# Side-chain edits in a minibinder against MbtK

The target is the bacterial lysine N-acyltransferase MbtK.

Target sequence: MSLDFEVYDKTIQRAIGFREATSKDVELVHKWMNEEHVYPFWNLNISFGRFKDHFQKALADTHQTLYLGMIDDEVMSYWESYWVQGDVLEKFYTAEAEDQGVHLLIGEKDFLGAGYALPLLRAMVRFQFQHAPTTKVVAEPDIRNEKMIHIFEQCGFTPVAPVTLPDKEALLMFCKREDFEMRWKDEAAGI

Starting binder sequence: MSSFFTDEEREAILKAMRFEVKRAIHLVEVAIRRIEESSPDKQEELAALREILARLQRMLEALQ

Predicted complex (target, then binder):
């Protein structure tokens, strides 16, 4: 399996990898959408046929790329990396042309509450910043999702404003490249 | 061509090209949508952009 990004994370002493999702992943991602820790926020606990149609559209949509995240070759998370230009979020702040956004879920329950979310998010944001013109990554977690908001803050995201989206009340959060690089410079240096 | 690049180098080039072509497709799609919403009578400009989009889509298929 060819990875699009991989890193060894010293804080968990495990390898983190991302690979682009394909149509072959639809059953696994649908299983996760039906989990109790997932469906209240994603609202995709729908029939398999309807989810398959949704997933095929999401895969084909060029404003985003879908990834599966893994710890030591165990696939356990689903990610959407998107361009803010052309996304509904563009209406809520003055977006720069190369701003990227991120959505995530940890699908496998054994990885919940074990300290994996922050290292995974850090790795994804580092991957997104490999696109040199991107000066910030944004997130819009459900404003009630206190666990995810805390994880975003730990990673270097700061709250900007509540925003009303068609499907949720969200907290708009920014992670600026300079702040991210300063916060994690010792991780990049390998000390 | 194959003797010029290793398999690893070839894969990296193709991956970088796919990324750039997908980005270009998105930018053209955004441009088409904005014209359709604000100036739908500009049919010559829309037709030119749709032709560019089709070329980029064929290029992406070839890079798979």
């Amino acid at each position: 399996m060819s990875l699009d990004f991989e890193v060894y994370d010293k804080t968990i002493q495990r390898a983190i990898g991302f690979r682009e999702a394909t149509s072959k992943d639809v059953e696994l991602v649908h299983k996760w959408m039906n989990e109790e820790h997932v469906y209240p926020f994603w609202n995709l606990n729908i029939s398999f046929g309807r989810f398959k149609d949704h997933f095929q559209k999401a895969l084909a949509d060029t404003h985003q790329t879908l990834y599966l995240g893994m710890i030591d070759d165990e696939v356990m998370s689903y990610w959407e990396s998107y361009w803010v230009q052309g996304d509904v979020l563009e209406k809520f702040y003055t977006a720069e042309a190369e701003d990227q956004g991120v959505h995530l879920l940890i699908g496998e329950k054994d990885f919940l509450g074990a300290g994996y979310a922050l290292p995974l998010l850090r790795a994804m944001v580092r991957f997104q910043f490999q696109h040199a013109p991107t000066t910030k990554v944004v997130a819009e977690p459900d404003i009630r999702n206190e666990k995810m908001i805390h994880i975003f803050e730990q990673c270097g995201f700061t709250p900007v404003a509540p925003v009303t989206l068609p499907d949720k009340e969200a907290l708009l959060m920014f992670c600026k490249r300079e702040d991210f690089e300063m916060r994690w410079k010792d991780e990049a240096a390998g000390i | 061509m194959s003797s010029f690049f290793t398999d690893e180098e070839r894969e990296a080039i193709l991956k970088a090209m796919r990324f750039e072509v997908k980005r270009a497709i998105h930018l053209v799609e955004v441009a088409i949508r904005r014209i359709e919403e604000s100036s739908p009578d500009k049919q010559e400009e829309l037709a030119a952009l749709r032709e560019i989009l089709a070329r980029l889509q064929r290029m992406l298929e070839a890079l798979q």

All structures and effects on binding are computed rather than measured, and reflect how a predictive model judges each interface.

## Trial 1: K22E and R23D

Two positive charges on the binder's first helix become negative. K22 forms a salt bridge with target E20 and a hydrogen bond with T65; R23 lies against target W83, bonds to the A97 backbone and pairs with E98.

Predicted affinity falls sharply, and the starting design remains the parent. No reliable pose emerges, plausibly because the new carboxylates repel the target's glutamates.

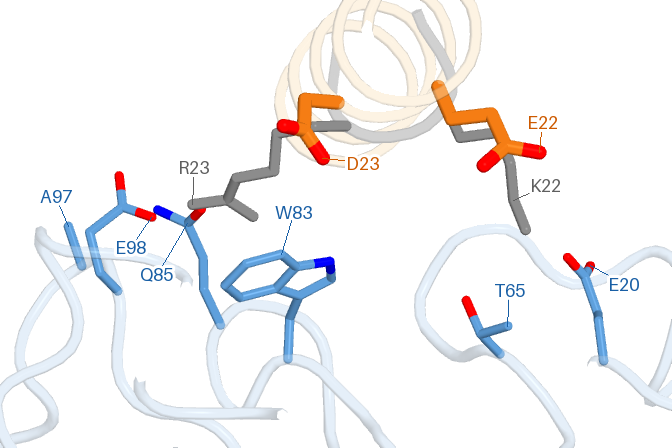
K22E and R23D are overlaid on the parent's pose near target E20, T65, W83, Q85, A97 and E98, with old side chains gray, new ones orange and target residues blue. Only one of the repeated predictions is pictured each time, with dashes for its possible hydrogen bonds; some don't hold up in repeat predictions, and the text doesn't count them.

## Trial 2: R23W and L27F

Aromatic rings replace binder R23, the partner of target E98, and L27, which grazes target Q85 a helical turn away.

A large predicted loss rules the pair out. The binder cannot be placed confidently; lost charge or added bulk could be responsible.

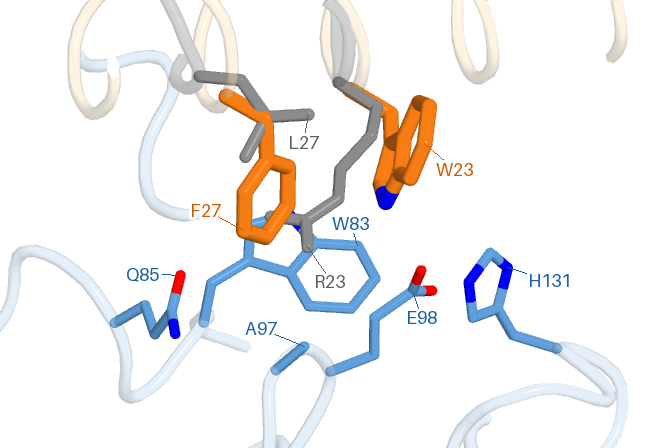
R23W and L27F appear with target W83, Q85, A97, E98 and H131.

## Trial 3: K15I and F19W

On the first helix, isoleucine replaces K15, which bonds to the target's L3 backbone and pairs with D4. Tryptophan replaces F19, which rests on target W83 and H131.

Predicted affinity rises, making this the parent. I15 packs against target D4, W19 keeps both aromatic partners, and binder E11 and V30 now meet target S2 and Q85, respectively. The larger ring may cover its partners better, though neither edit is tested alone.

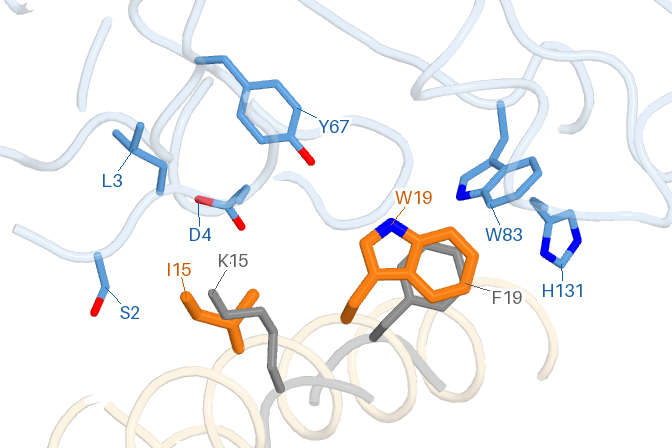
K15I and F19W appear with target S2, L3, D4, Y67, W83 and H131.

## Trial 4: R23L and R34K

Binder R23, touching target W83 and E98, becomes leucine. Farther along the helix, R34, salt-bridged to target E90, becomes lysine.

Predicted affinity falls steeply, and the parent stands. No dependable pose is found. Since lysine conserves its position's charge, losing the E98 pairing is the likelier cause.

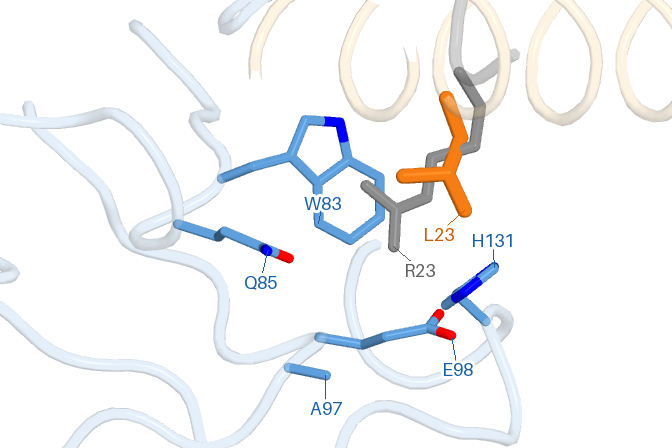
R23L appears with target W83, Q85, A97, E98 and H131.

## Trial 5: E20A and L60R

The binder's own E20, on the first helix, becomes alanine, and L60, on the second, becomes arginine. Neither old residue touches the target consistently.

The result is a predicted gain, and both edits enter the parent. R60 forms a salt bridge with target E20, which binder K22 relinquishes. The binder shifts: I15 moves from target D4 to Q130, and W19 gains target Q100 and F127. The new charge pair may favor a pose that seats the tryptophan more fully, although E20A could contribute.

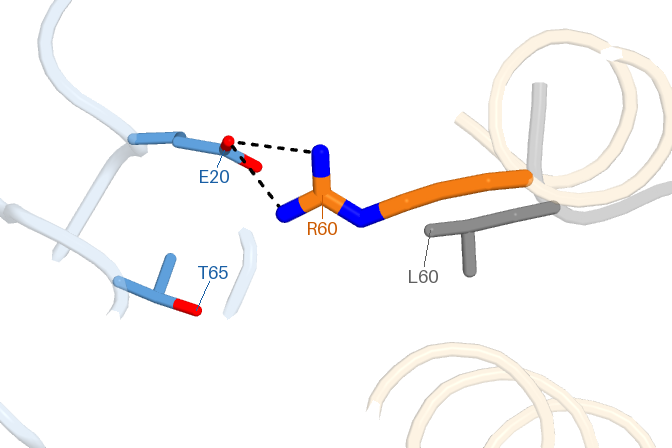
L60R appears near target E20 and T65, with the old binder overlaid on the new pose.

## Trial 6: I15Q and R23M

Glutamine replaces binder I15, which contacts target Q130. Methionine replaces R23, now engaged with target W83, Q85, A97, E98 and H131.

The predicted loss is large, and neither edit is kept. M23 retains packing against W83 and H131 but none of the polar bonds, suggesting that a nonpolar chain is insufficient here. The pose also moves, leaving Q15 brushing the target's N-terminus and W19 parted from target Q100, F127 and Q128.

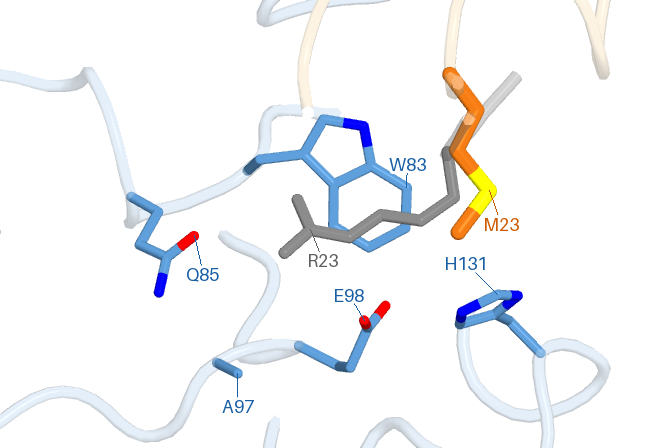
R23M appears with target W83, Q85, A97, E98 and H131.

## Trial 7: E29T and S38N

On the first helix, E29, resting against target T62, becomes threonine, and S38, which has no steady partner, becomes asparagine.

Predicted affinity is essentially unchanged, so the parent stays. T29 still touches T62 and N38 remains free, suggesting that the T62 contact needs no charge.

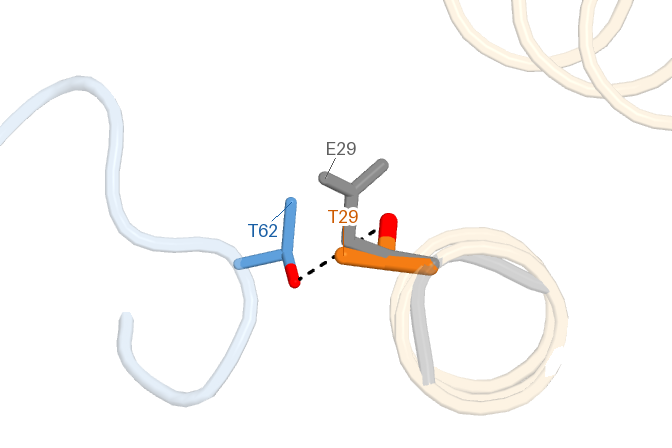
E29T appears beside target T62.

## Trial 8: I15A and A20E

Binder I15, packed against target Q130, shrinks to alanine, while A20, without a steady contact, reverts to glutamate.

Predicted affinity falls, and the edits are dropped. Neither new residue engages the target, and a shift takes W19 away from target Q100, F127 and Q128. Isoleucine's bulk may brace the parent's pose; the contacts reveal no role for binder position 20.

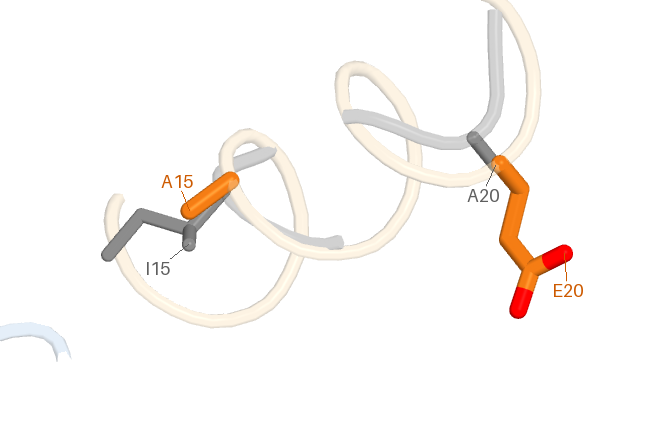
I15A and A20E are shown with the old binder overlaid on the new pose.

## Trial 9: I15K and R60L

Two binder positions revert to their starting residues: I15, which touches target Q130, and R60, which pairs with target E20.

A predicted loss leaves the parent in place. K15 bonds to target S2 and regains the D4 salt bridge, but L60 finds no partner and W19 loses part of its packing. The recovered polar contacts apparently cannot compensate.

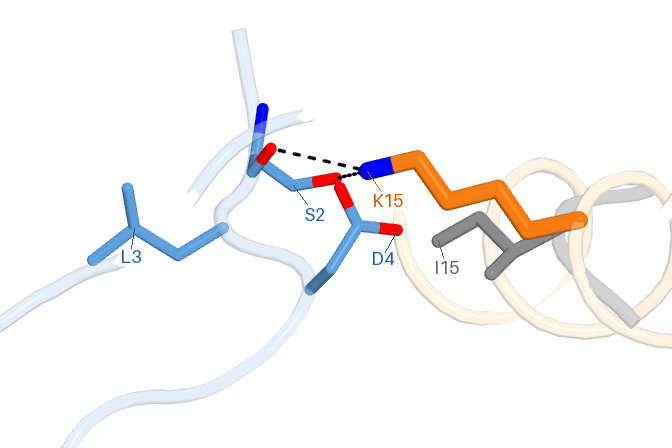
I15K appears near target S2, L3 and D4, with the old binder overlaid on the new pose.

## Trial 10: I15L and H26Y

Leucine replaces binder I15 beside target Q130. Tyrosine replaces first-helix H26, which lies against target T62, H63 and W83 and hydrogen-bonds to T62 and the Q85 backbone.

Predicted affinity holds about level, and the parent is retained. L15 meets target F5 and F127. Y26 preserves the packing and backbone bond, while binder E29 takes up bonding to T62. Both replacements seem to conserve the chemistry that matters.

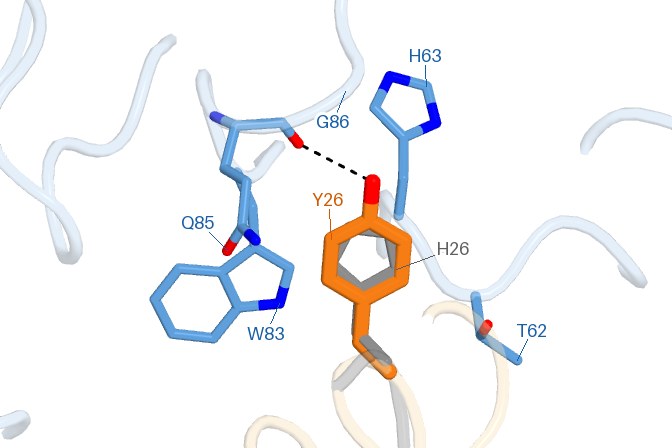
H26Y appears with target T62, H63, W83, Q85 and G86.

## Trial 11: K22N and R23K

Binder K22, now hydrogen-bonded to target Y67, becomes asparagine. R23, with its network around target W83 and E98, becomes lysine.

Predicted affinity falls far below the parent's, and the pair is discarded. N22 bonds to target T65 and W83 instead. K23 keeps the Q85 and A97 bonds but loses the E98 salt bridge and H131 contact. Arginine's reach and flat guanidinium may matter beyond charge, though K22N confounds the comparison.

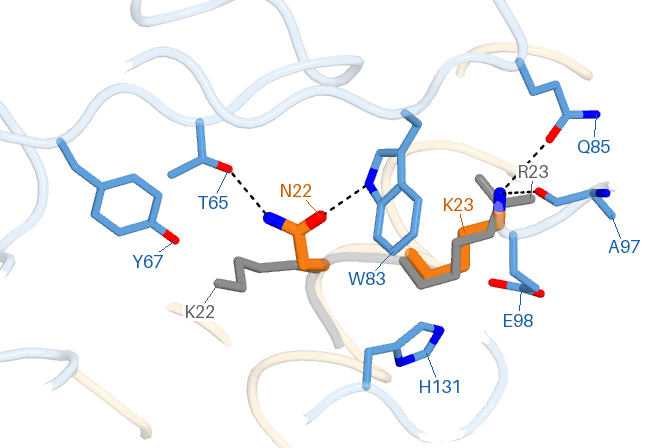
K22N and R23K appear with target T65, Y67, W83, Q85, A97, E98 and H131.

## Trial 12: I15S and K22H

Serine and histidine replace binder I15 and K22, the respective partners of target Q130 and Y67.

A heavy predicted loss follows, so the parent remains. S15 bonds to target D4, and H22 reaches target T62 and the target's Q64 backbone. W19 again leaves target Q100, F127 and Q128, which probably outweighs the new bonds.

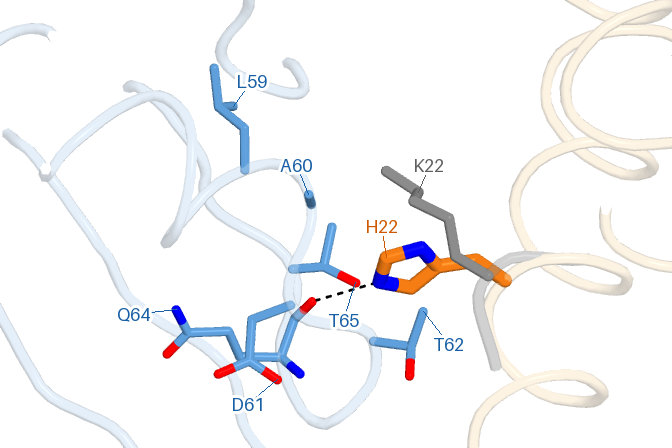
K22H appears near target L59, A60, D61, T62, Q64 and T65, with the old binder overlaid on the new pose.

## Trial 13: W19D and R60L

Aspartate replaces binder W19, which nestles among target W83, Q100, F127, Q128, Q130 and H131. Leucine replaces R60, the partner of target E20.

Predicted affinity falls sharply, and both edits are set aside. In the altered pose, D19 approaches the like charge of target E20, and L60 makes no steady contact. Repulsion, lost aromatic packing and the missing salt bridge may all contribute.

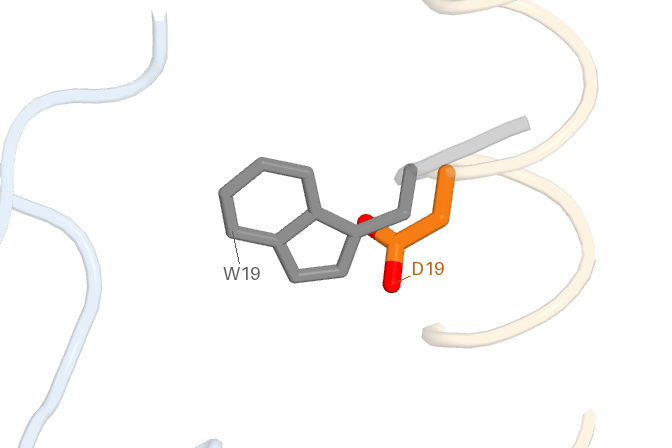
W19D is shown with the old binder overlaid on the new pose.

## Trial 14: L27A and R60W

Binder L27, only skimming target Q85, becomes alanine, and R60, paired with target E20, becomes tryptophan.

The variant shows a predicted loss and is not adopted. Neither new residue holds a contact, and the binder shifts, costing I15 and W19 some packing. Bulk at position 60 seems no substitute for charge, although L27A may play a part.

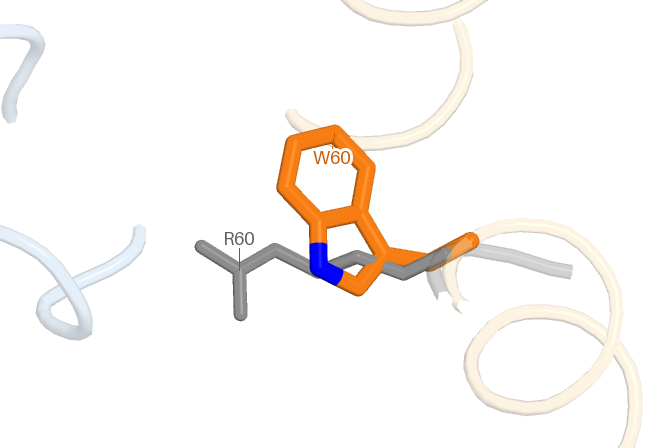
R60W is shown with the old binder overlaid on the new pose.

## Trial 15: W19K and R60L

Lysine replaces binder W19 among target W83, F127 and H131, and leucine replaces R60 opposite target E20.

The predicted loss is large, and the parent is kept. K19 merely grazes F127, L60 is unengaged, and binder K22 and R23 lose their bonds to target Y67 and Q85. Neither charge tried at position 19 appears to replace the ring, though both come with R60L.

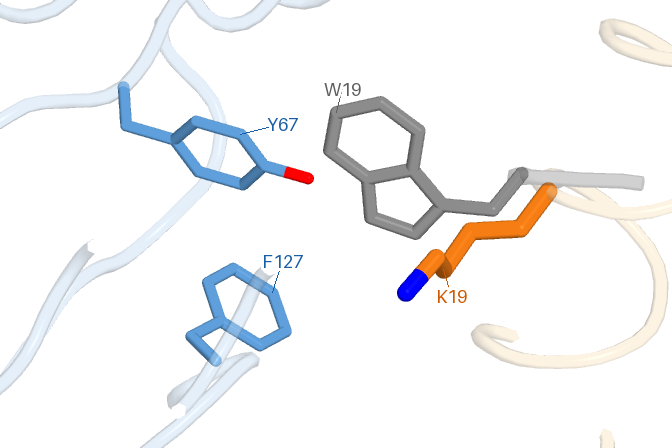
W19K appears near target Y67 and F127, with the old binder overlaid on the new pose.

## The design carrying K15I, F19W, E20A and L60R

The best design comes from trial 5 and includes the edits of trial 3. Its interface is confidently modelled, with predicted affinity far above that of the start.

Final binder sequence: MSSFFTDEEREAILIAMRWAVKRAIHLVEVAIRRIEESSPDKQEELAALREILARLQRMREALQ

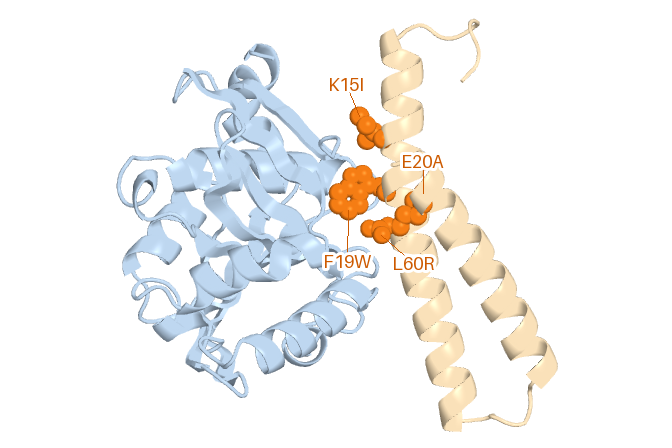
The final complex shows the target in pale blue and the binder in pale orange, with side chains that differ from the start as orange spheres.

## What MbtK wants from a binder

The predictions favor a large aromatic at binder position 19, where tryptophan spans target W83, F127 and H131 and hydrogen-bonds to Q130. They favor arginine at 23, combining packing on target W83 with bonds to Q85, A97 and E98, and arginine at 60, facing target E20.

Supporting positions suit isoleucine or leucine at 15, lysine at 22 to reach target Y67, and histidine or tyrosine at 26 against target T62, H63 and W83. Binder positions 29 and 38 tolerate the polar replacements tried.

Because edits come in pairs, these preferences are inferences. The predictions argue against replacing R23, even with lysine, and against charge at 19, small or polar residues at 15, and hydrophobic residues at 60. They also disfavor gaining hydrogen bonds elsewhere at the cost of W19's packing.